# Reading an antibody interface with a thioredoxin family protein

The starting design is an antibody Fv that sits with both chains against its target, a thioredoxin family protein from Anaerofustis. The structures here are modeled, and every effect on binding is a prediction drawn from them, not a measurement.

Target sequence: MKEDLNIIILTTNWCPHCRKMERVLDNLGVKYKNYDIYKNSEITNKYPLLKLPTTYFLKGEEVVFLIKGTKEEKEVKSLIDKYFV

Starting design: VH: DVQLQESGPSLVKPSQTLSLTCSVTGDSRKAGFISWIRKFPGNRLEYMGYVALPGIREYNPSLKSRISITRDTSKNQYYLDLNSVTTEDTATYYCANYNYAYWGQGTLVTVSA VL: DIVLTQSPATLSVTPGNSVSLSCRASQSIQRLVHWYQQKSHESPRLLIKYSSIRESGIPSRFRGRGRGTRFRLSINSVETEDFGMYFCQQVLDDLRTFGGGTKLEIK

Computed backbone of the complex, before any changes:
């Protein structure tokens, strides 16, 4: 279990790359919260949408790193292992 | 509320480096990521880039060889450096939080011999 | 590069009437467009984000719509305080390009 890992992904319901990134996270077996920016627009005040999707990797509420768009499963896992123990 | 204020020289000579500071006061948790935007004579706006975290920064590709945007977290300050300026860099420079809800008042920088 | 074309360049209107400002993208930007107002001697003010989400504190007479390549900002019953420049901005890529602006002026 990665200590203190919180993951949020900012998405829209019409975004294919958002679905692709969700599948990457699902395959890694990590828990994450999906925020549709039109249903939860205030989330963009604290966690800006930099690209569709934007995935924030948090320790508590602190942003440790983020991913703009999609990345391959192995690369995402490598980043998680690098910054979370 | 968050307040942003630009500071730096109003006149820079060609070929020098333009250096500006954005100071953030108030509820800095709402500032988030800081962007720099400039407005040229004739009302044209140009997005320059942003900085967020150590290692997280993005620049307008048209400026990428000349621009640096950095952050000093202990001072809650953000910096713009633009190298090798020409008269074409004369503009009003703004800092804003990334979602653009909060903007500084802007500072006019003139590049002139 | 994504180009945003705003039209008209200048729009003259009598207060109380409604207007619609156009922003056209050279390629699809989905709904990733912001709209700003800039009055003389002021900083830009965010009005609408992501095509249709009104920023907090912005009057309901401002409405945004559109997707793909065609976007509009509507102002119902223009007030004297609404005159100034209006800009669209694409936020799909790192250029985050602004349109050339529409000047809204009193007729």

Numbering runs sequentially along each chain and follows no antibody scheme. The target's loop around Pro48 and Leu50 meets heavy-chain Phe33, Tyr50 and Tyr98. CDR-H2 lies along the target strand bearing Val63, Leu66 and Lys68. The light chain covers target Trp14, Ile37, Tyr38 and Leu52, along with a helix carrying Ser41, Thr44 and Asn45.

## The aromatic contacts and the heavy-chain edge

What does the first trial, light-chain Y50S + D94K, do? It is predicted to weaken binding greatly, and the model finds no reliable placement for the antibody. Light-chain Tyr50 in CDR-L2 lay against target Ile37, Tyr38, Thr44 and Leu49, a surface serine is too small to cover. Light-chain Asp94 in CDR-L3 only grazed target Lys68, but a lysine there could repel it, so either edit may contribute.

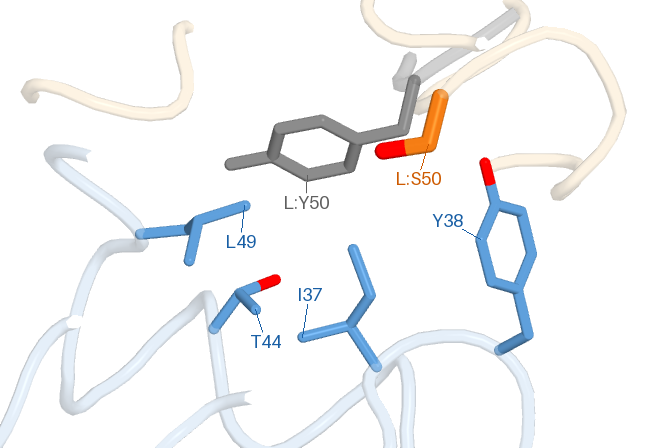
Light-chain Y50S beside target Ile37, Tyr38, Thr44 and Leu49, with the old side chain gray, the new one orange and target residues blue. Dashes in these pictures mark polar contacts in a single prediction; the text counts only contacts that most of the models share.

How does heavy-chain Y50M + I56V fare in CDR-H2? Predicted affinity is about unchanged, and the starting design remains the running best. Methionine still meets target Leu50 and valine still meets target Leu66, although a few contacts elsewhere drop away. These leucines seem to accept more than one hydrophobic partner.

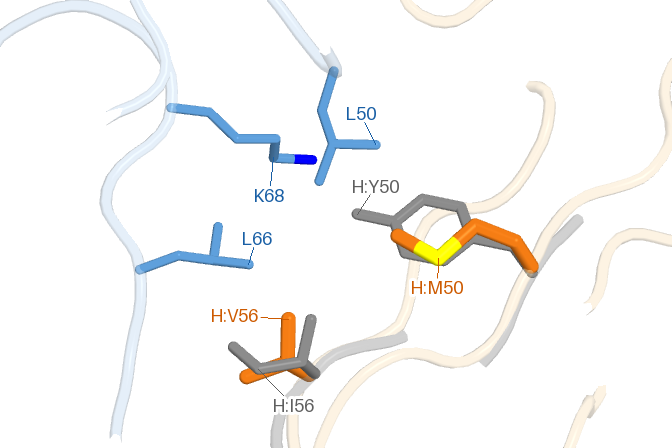
Heavy-chain Y50M + I56V with target Leu50, Leu66 and Lys68.

What follows from heavy-chain K30P + L53V? The calculation favors it, and it becomes the running best. The lysine in CDR-H1 had no lasting contact, whereas proline nestles against target Lys46, Tyr47 and Val63. Valine in CDR-H2 keeps the leucine's contact with target Val63. A compact, uncharged ring plausibly suits this patch better than one lysine near another, though the two edits are not tested apart.

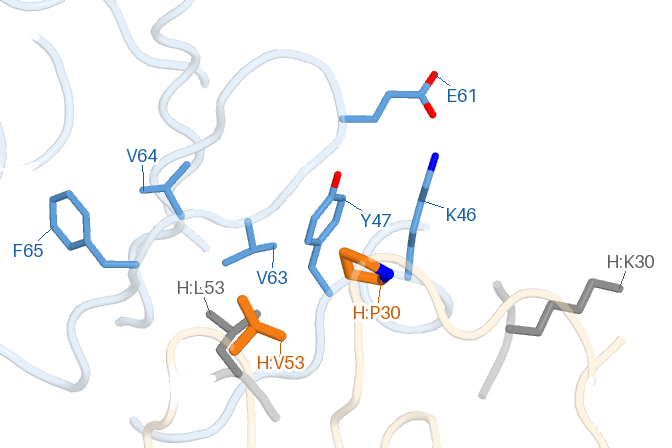
Heavy-chain K30P + L53V near target Lys46, Tyr47, Glu61 and Val63.

With those edits carried forward, what about heavy-chain F33S + light-chain Y50D? This variant is far less likely to bind, by the model, which cannot settle on a pose. Heavy-chain Phe33 in CDR-H1 spanned target Pro48, Leu50, Tyr56 and Leu66, while light-chain Tyr50 supplied both packing and hydrogen bonds. Small polar replacements probably leave both patches poorly covered.

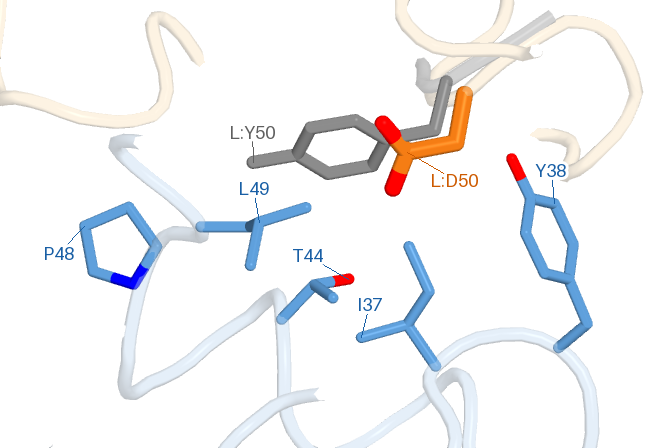
Light-chain Y50D, laid onto the earlier design's pose, with target Ile37, Tyr38, Thr44, Pro48 and Leu49.

## The light chain at the target's helix and Leu52

Where does light-chain L32G + K49L lead? Predicted affinity is lower. Glycine in CDR-L1 has no side chain to replace the leucine's packing against target Leu52. The framework lysine hydrogen-bonded to target Thr44 and Asn45, and its nonpolar replacement only brushes that threonine. Either loss could explain the decline.

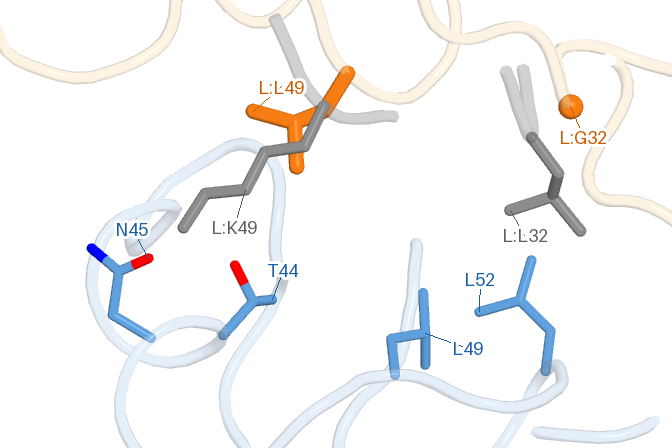
Light-chain L32G + K49L with target Thr44, Asn45, Leu49 and Leu52.

What does the calculation make of light-chain L32R + E55Q? It disfavors the pair. Arginine only skims target Leu49, Leu50 and Leu52, suggesting that a charged group fits poorly among these leucines. Light-chain Arg96 also loses its hydrogen bond to the backbone of target Leu50. The new glutamine in CDR-L2 stays at the fringe of target Asn45, as the glutamate did.

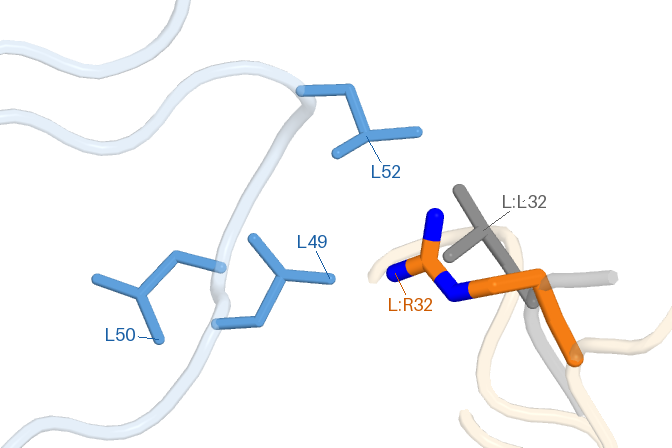
Light-chain L32R with target Leu49, Leu50 and Leu52.

## The CDR3 loops and CDR-L1

What happens with heavy-chain A101N + light-chain L95I? The pair is predicted to strengthen binding and joins the running best. Neither CDR3 position holds a contact with the target, before or after. The pose shifts, however, bringing heavy-chain Tyr50, Val53 and Tyr98 against target Leu50, Leu66 and Pro48, respectively. The benefit may be indirect, through loop shape or the way the chains sit together.

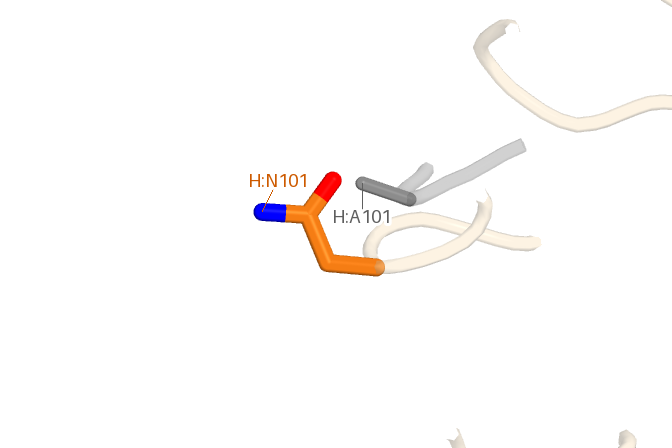
Heavy-chain A101N, with no target residue close enough to draw.

How does light-chain R31K + D93S compare? Predicted affinity is much lower. Lysine in CDR-L1 still leans on target Tyr38 but lacks the backbone hydrogen bond the arginine made there. Serine in CDR-L3 gives up a salt bridge to target Lys51. Light-chain Gln30 also loses its hydrogen bonds to target Thr12, Trp14 and Tyr38, so several polar links go at once.

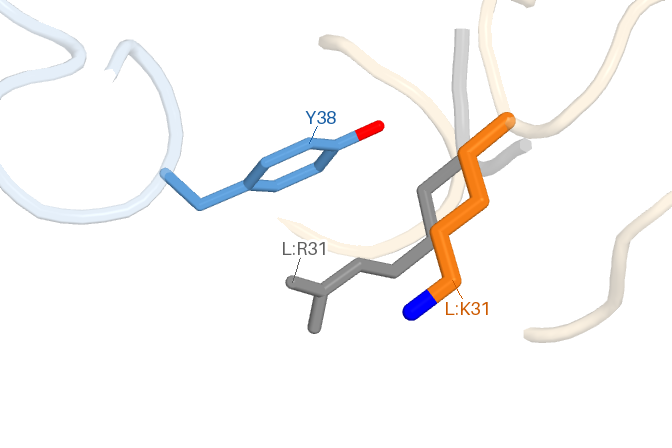
Light-chain R31K beside target Tyr38.

And if the pairing is light-chain Q30H + R31K? The model finds binding about as likely as before, and neither edit is kept. Histidine trades the glutamine's hydrogen bonds for packing against target Trp14, while lysine again rests on target Tyr38. Since R31K is tolerated here, suspicion for the previous trial falls on D93S or on that particular combination.

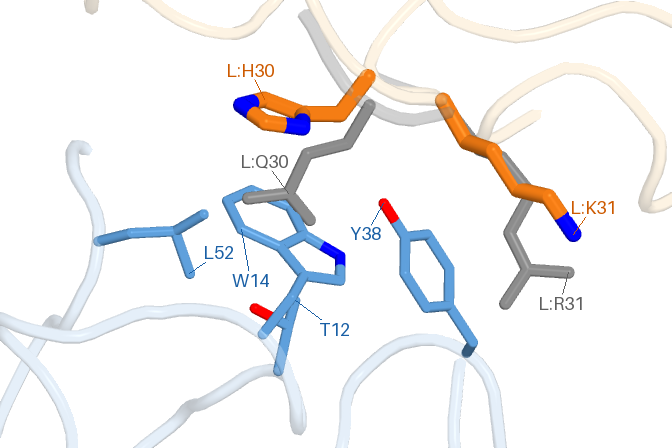
Light-chain Q30H + R31K with target Thr12, Trp14, Tyr38 and Leu52.

## The target's strand and central loop

What comes of heavy-chain P54L + light-chain D93S? It is predicted to weaken binding. Where the CDR-H2 proline made no regular contact, leucine reaches target Val63, Val64, Phe65 and Leu66. Yet the salt bridge to target Lys51 disappears again, and heavy-chain Phe33 comes away from target Tyr56 and Leu66. The added packing apparently does not repay those losses.

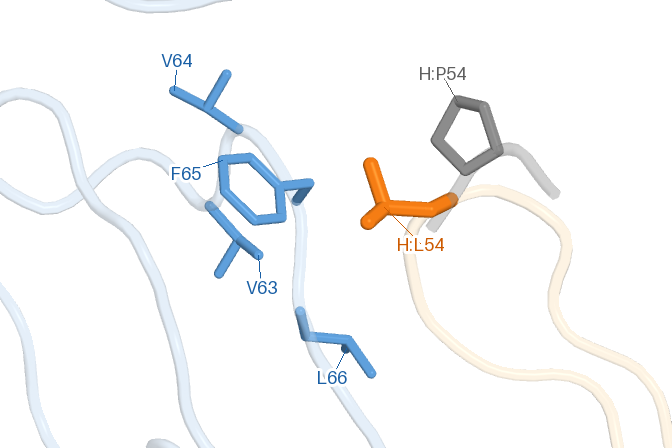
Heavy-chain P54L along target Val63, Val64, Phe65 and Leu66.

Which way does heavy-chain E58L + Y98F go? This design is less likely to bind, by the model. Phenylalanine in CDR-H3 preserves the tyrosine's packing against target Pro48 and Leu50, but leucine in CDR-H2 cannot replace the glutamate's salt bridge to target Lys68. Light-chain Asp93 also parts from target Lys51, making lost charge pairing a reasonable explanation.

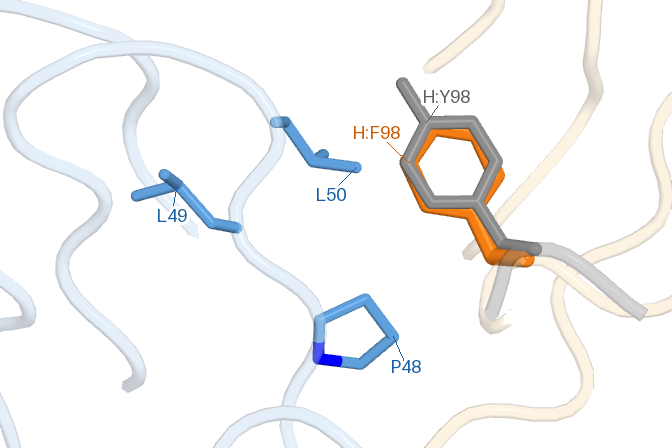
Heavy-chain Y98F with target Pro48, Leu49 and Leu50.

## Around target Tyr38 and the helix

What is the effect of light-chain R31I + K49L? The calculation strongly disfavors it. Isoleucine touches target Trp14, Tyr38 and Leu52 but loses the backbone hydrogen bond to that tyrosine, and leucine cannot keep the lysine's bond to target Asn45. The pose also moves, separating heavy-chain Tyr50 from target Leu50 and Lys68. Local hydrophobic gains may thus carry a cost across the interface.

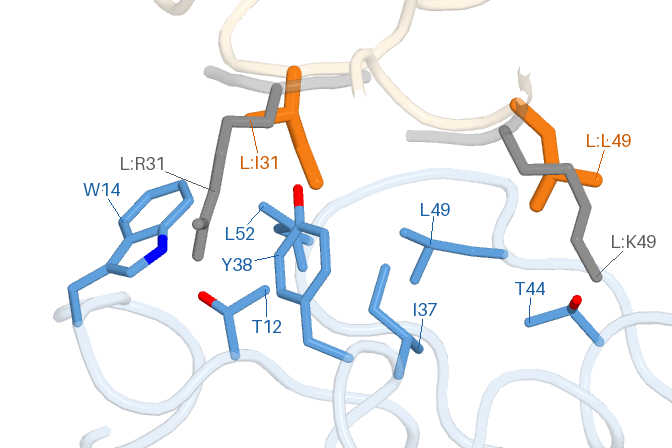
Light-chain R31I + K49L, with the old binder laid onto the new pose, near target Trp14, Tyr38, Thr44 and Leu52.

What about the neighboring pair, light-chain K49V + Y50Q? Predicted affinity drops. Valine loses the lysine's bond to target Asn45 and finds no stable substitute. Glutamine retains packing against target Tyr38 and Ser41 and bonds to the backbone of target Ile37, but gives up the tyrosine's hold on target Thr44. Both edits therefore seem to loosen the grip on the helix.

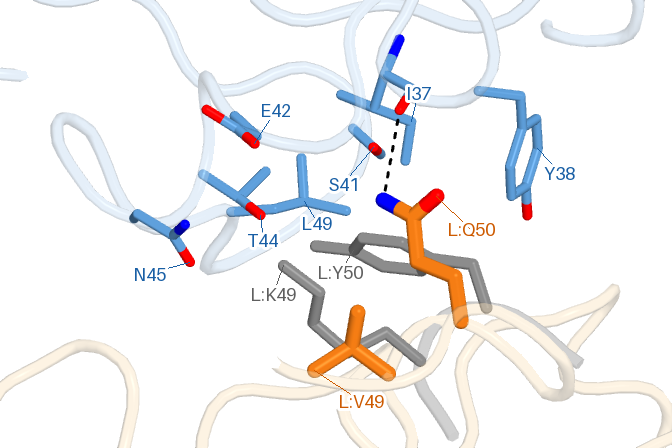
Light-chain K49V + Y50Q with target Ile37, Tyr38, Ser41, Thr44 and Asn45.

## The target's lysines

How does heavy-chain E58D + light-chain D93V turn out? It is predicted to weaken binding sharply. The shorter aspartate still forms a salt bridge with target Lys68, whereas valine abandons target Lys51 and hardly reaches target Leu50. This fits the other trials that replace light-chain Asp93 and suggests its charge matters, although it is never edited alone.

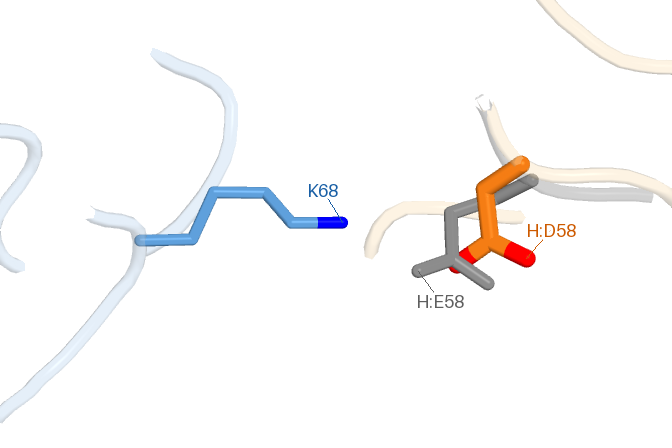
Heavy-chain E58D beside target Lys68.

## The patches around target Pro48 and Tyr38

What does heavy-chain F33I + light-chain Q30H bring? Predicted affinity stays roughly level, so the running best stands. Isoleucine retains target Pro48 and Leu50 without reaching Tyr56 or Leu66, and histidine again exchanges hydrogen bonds for packing against target Trp14. In this pairing, a ring at heavy-chain position 33 appears dispensable.

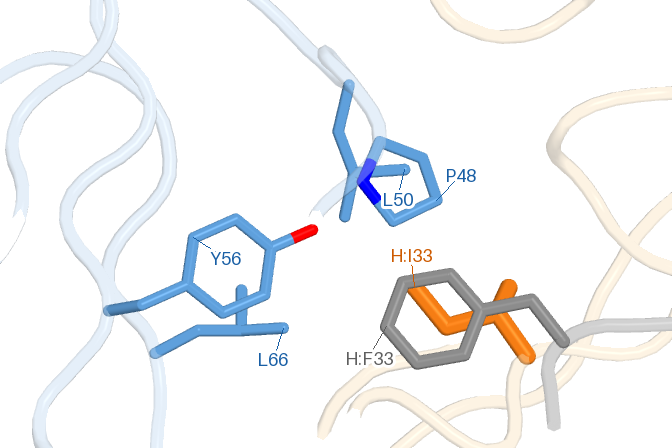
Heavy-chain F33I with target Pro48, Leu50, Tyr56 and Leu66.

How does the model judge heavy-chain Y100L + light-chain R31K? It finds this design more likely to bind, making it the running best. The CDR-H3 position has no persistent target contact with either side chain, and this time lysine keeps both the packing and the backbone hydrogen bond at target Tyr38. Nearby, heavy-chain Asn99 leaves target Asn45 and gains contact with target Pro48. These changes do not clearly explain the improvement.

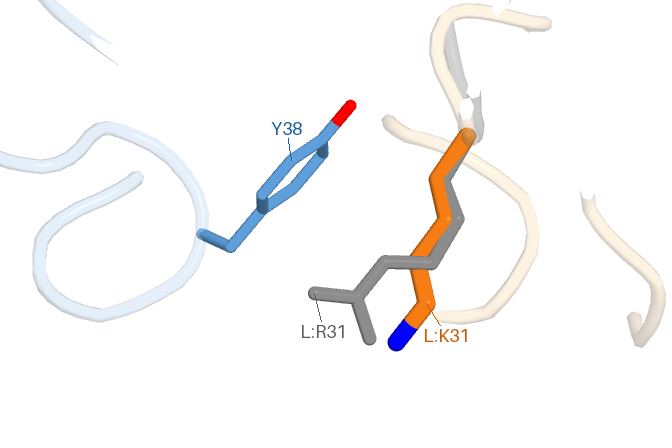
Light-chain R31K next to target Tyr38.

From there, what does heavy-chain Y98M + light-chain Q30H do? The calculation disfavors it. Methionine still meets target Pro48 and Leu50, and histidine again rests on target Trp14 in place of the glutamine's hydrogen bonds. Light-chain Lys49 also loses its bond to target Asn45. Because Q30H appears in two neutral pairs, losing the flat ring may be the cost, though the background differs too.

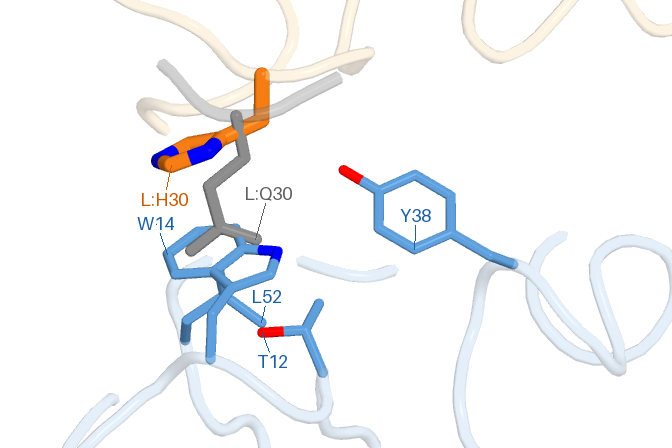
Light-chain Q30H with target Thr12, Trp14, Tyr38 and Leu52.

What results from heavy-chain F33Y + light-chain Y50V? Predicted affinity is far lower. Of the phenylalanine's partners, the new tyrosine keeps only target Pro48, perhaps because its hydroxyl sits poorly in a hydrophobic patch. Valine keeps target Tyr38 but loses Ile37, Ser41 and Thr44. Both patches lose coverage, so the blame cannot be divided.

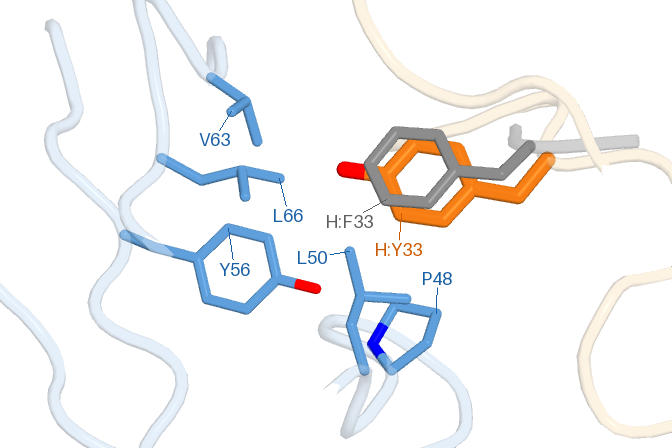
Heavy-chain F33Y with target Pro48, Leu50, Tyr56, Val63 and Leu66.

## The whole interface

The best design overall carries heavy-chain K30P + L53V + Y100L + A101N and light-chain R31K + L95I. Its predicted affinity is much higher than the starting design's, and its interface is modeled with confidence.

Final design: VH: DVQLQESGPSLVKPSQTLSLTCSVTGDSRPAGFISWIRKFPGNRLEYMGYVAVPGIREYNPSLKSRISITRDTSKNQYYLDLNSVTTEDTATYYCANYNLNYWGQGTLVTVSA VL: DIVLTQSPATLSVTPGNSVSLSCRASQSIQKLVHWYQQKSHESPRLLIKYSSIRESGIPSRFRGRGRGTRFRLSINSVETEDFGMYFCQQVLDDIRTFGGGTKLEIK

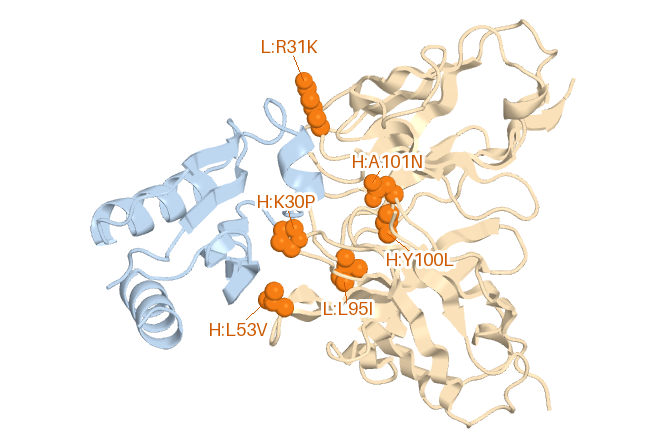
The whole final complex, with the target pale blue, the binder pale orange and side chains that differ from the start as orange spheres.

What, then, does this target want? Since every edit comes in a pair, preferences at single positions remain inferences. The predictions favor hydrophobic cover over target Pro48 and Leu50, supplied by heavy-chain Phe33, Tyr50 and Tyr98, with isoleucine tolerated at the first and methionine at the second. Compact heavy-chain Pro30 and Val53 suit the adjoining edge. On the light chain, they favor a broad tyrosine at position 50, reaching from target Ile37 to Thr44, and leucine at position 32 against target Leu52.

Around that packing, the predictions favor polar partners: light-chain Asp93 for target Lys51, heavy-chain Glu58 for target Lys68, light-chain Lys49 for target Asn45, and lysine or arginine at light-chain position 31 for target Tyr38. CDR3 positions that do not touch the target are also worth varying. The calculations argue against shrinking light-chain Tyr50, putting glycine or arginine in place of light-chain Leu32, or giving up the salt bridges and the hydrogen bonds to the helix, even in exchange for more hydrophobic contact.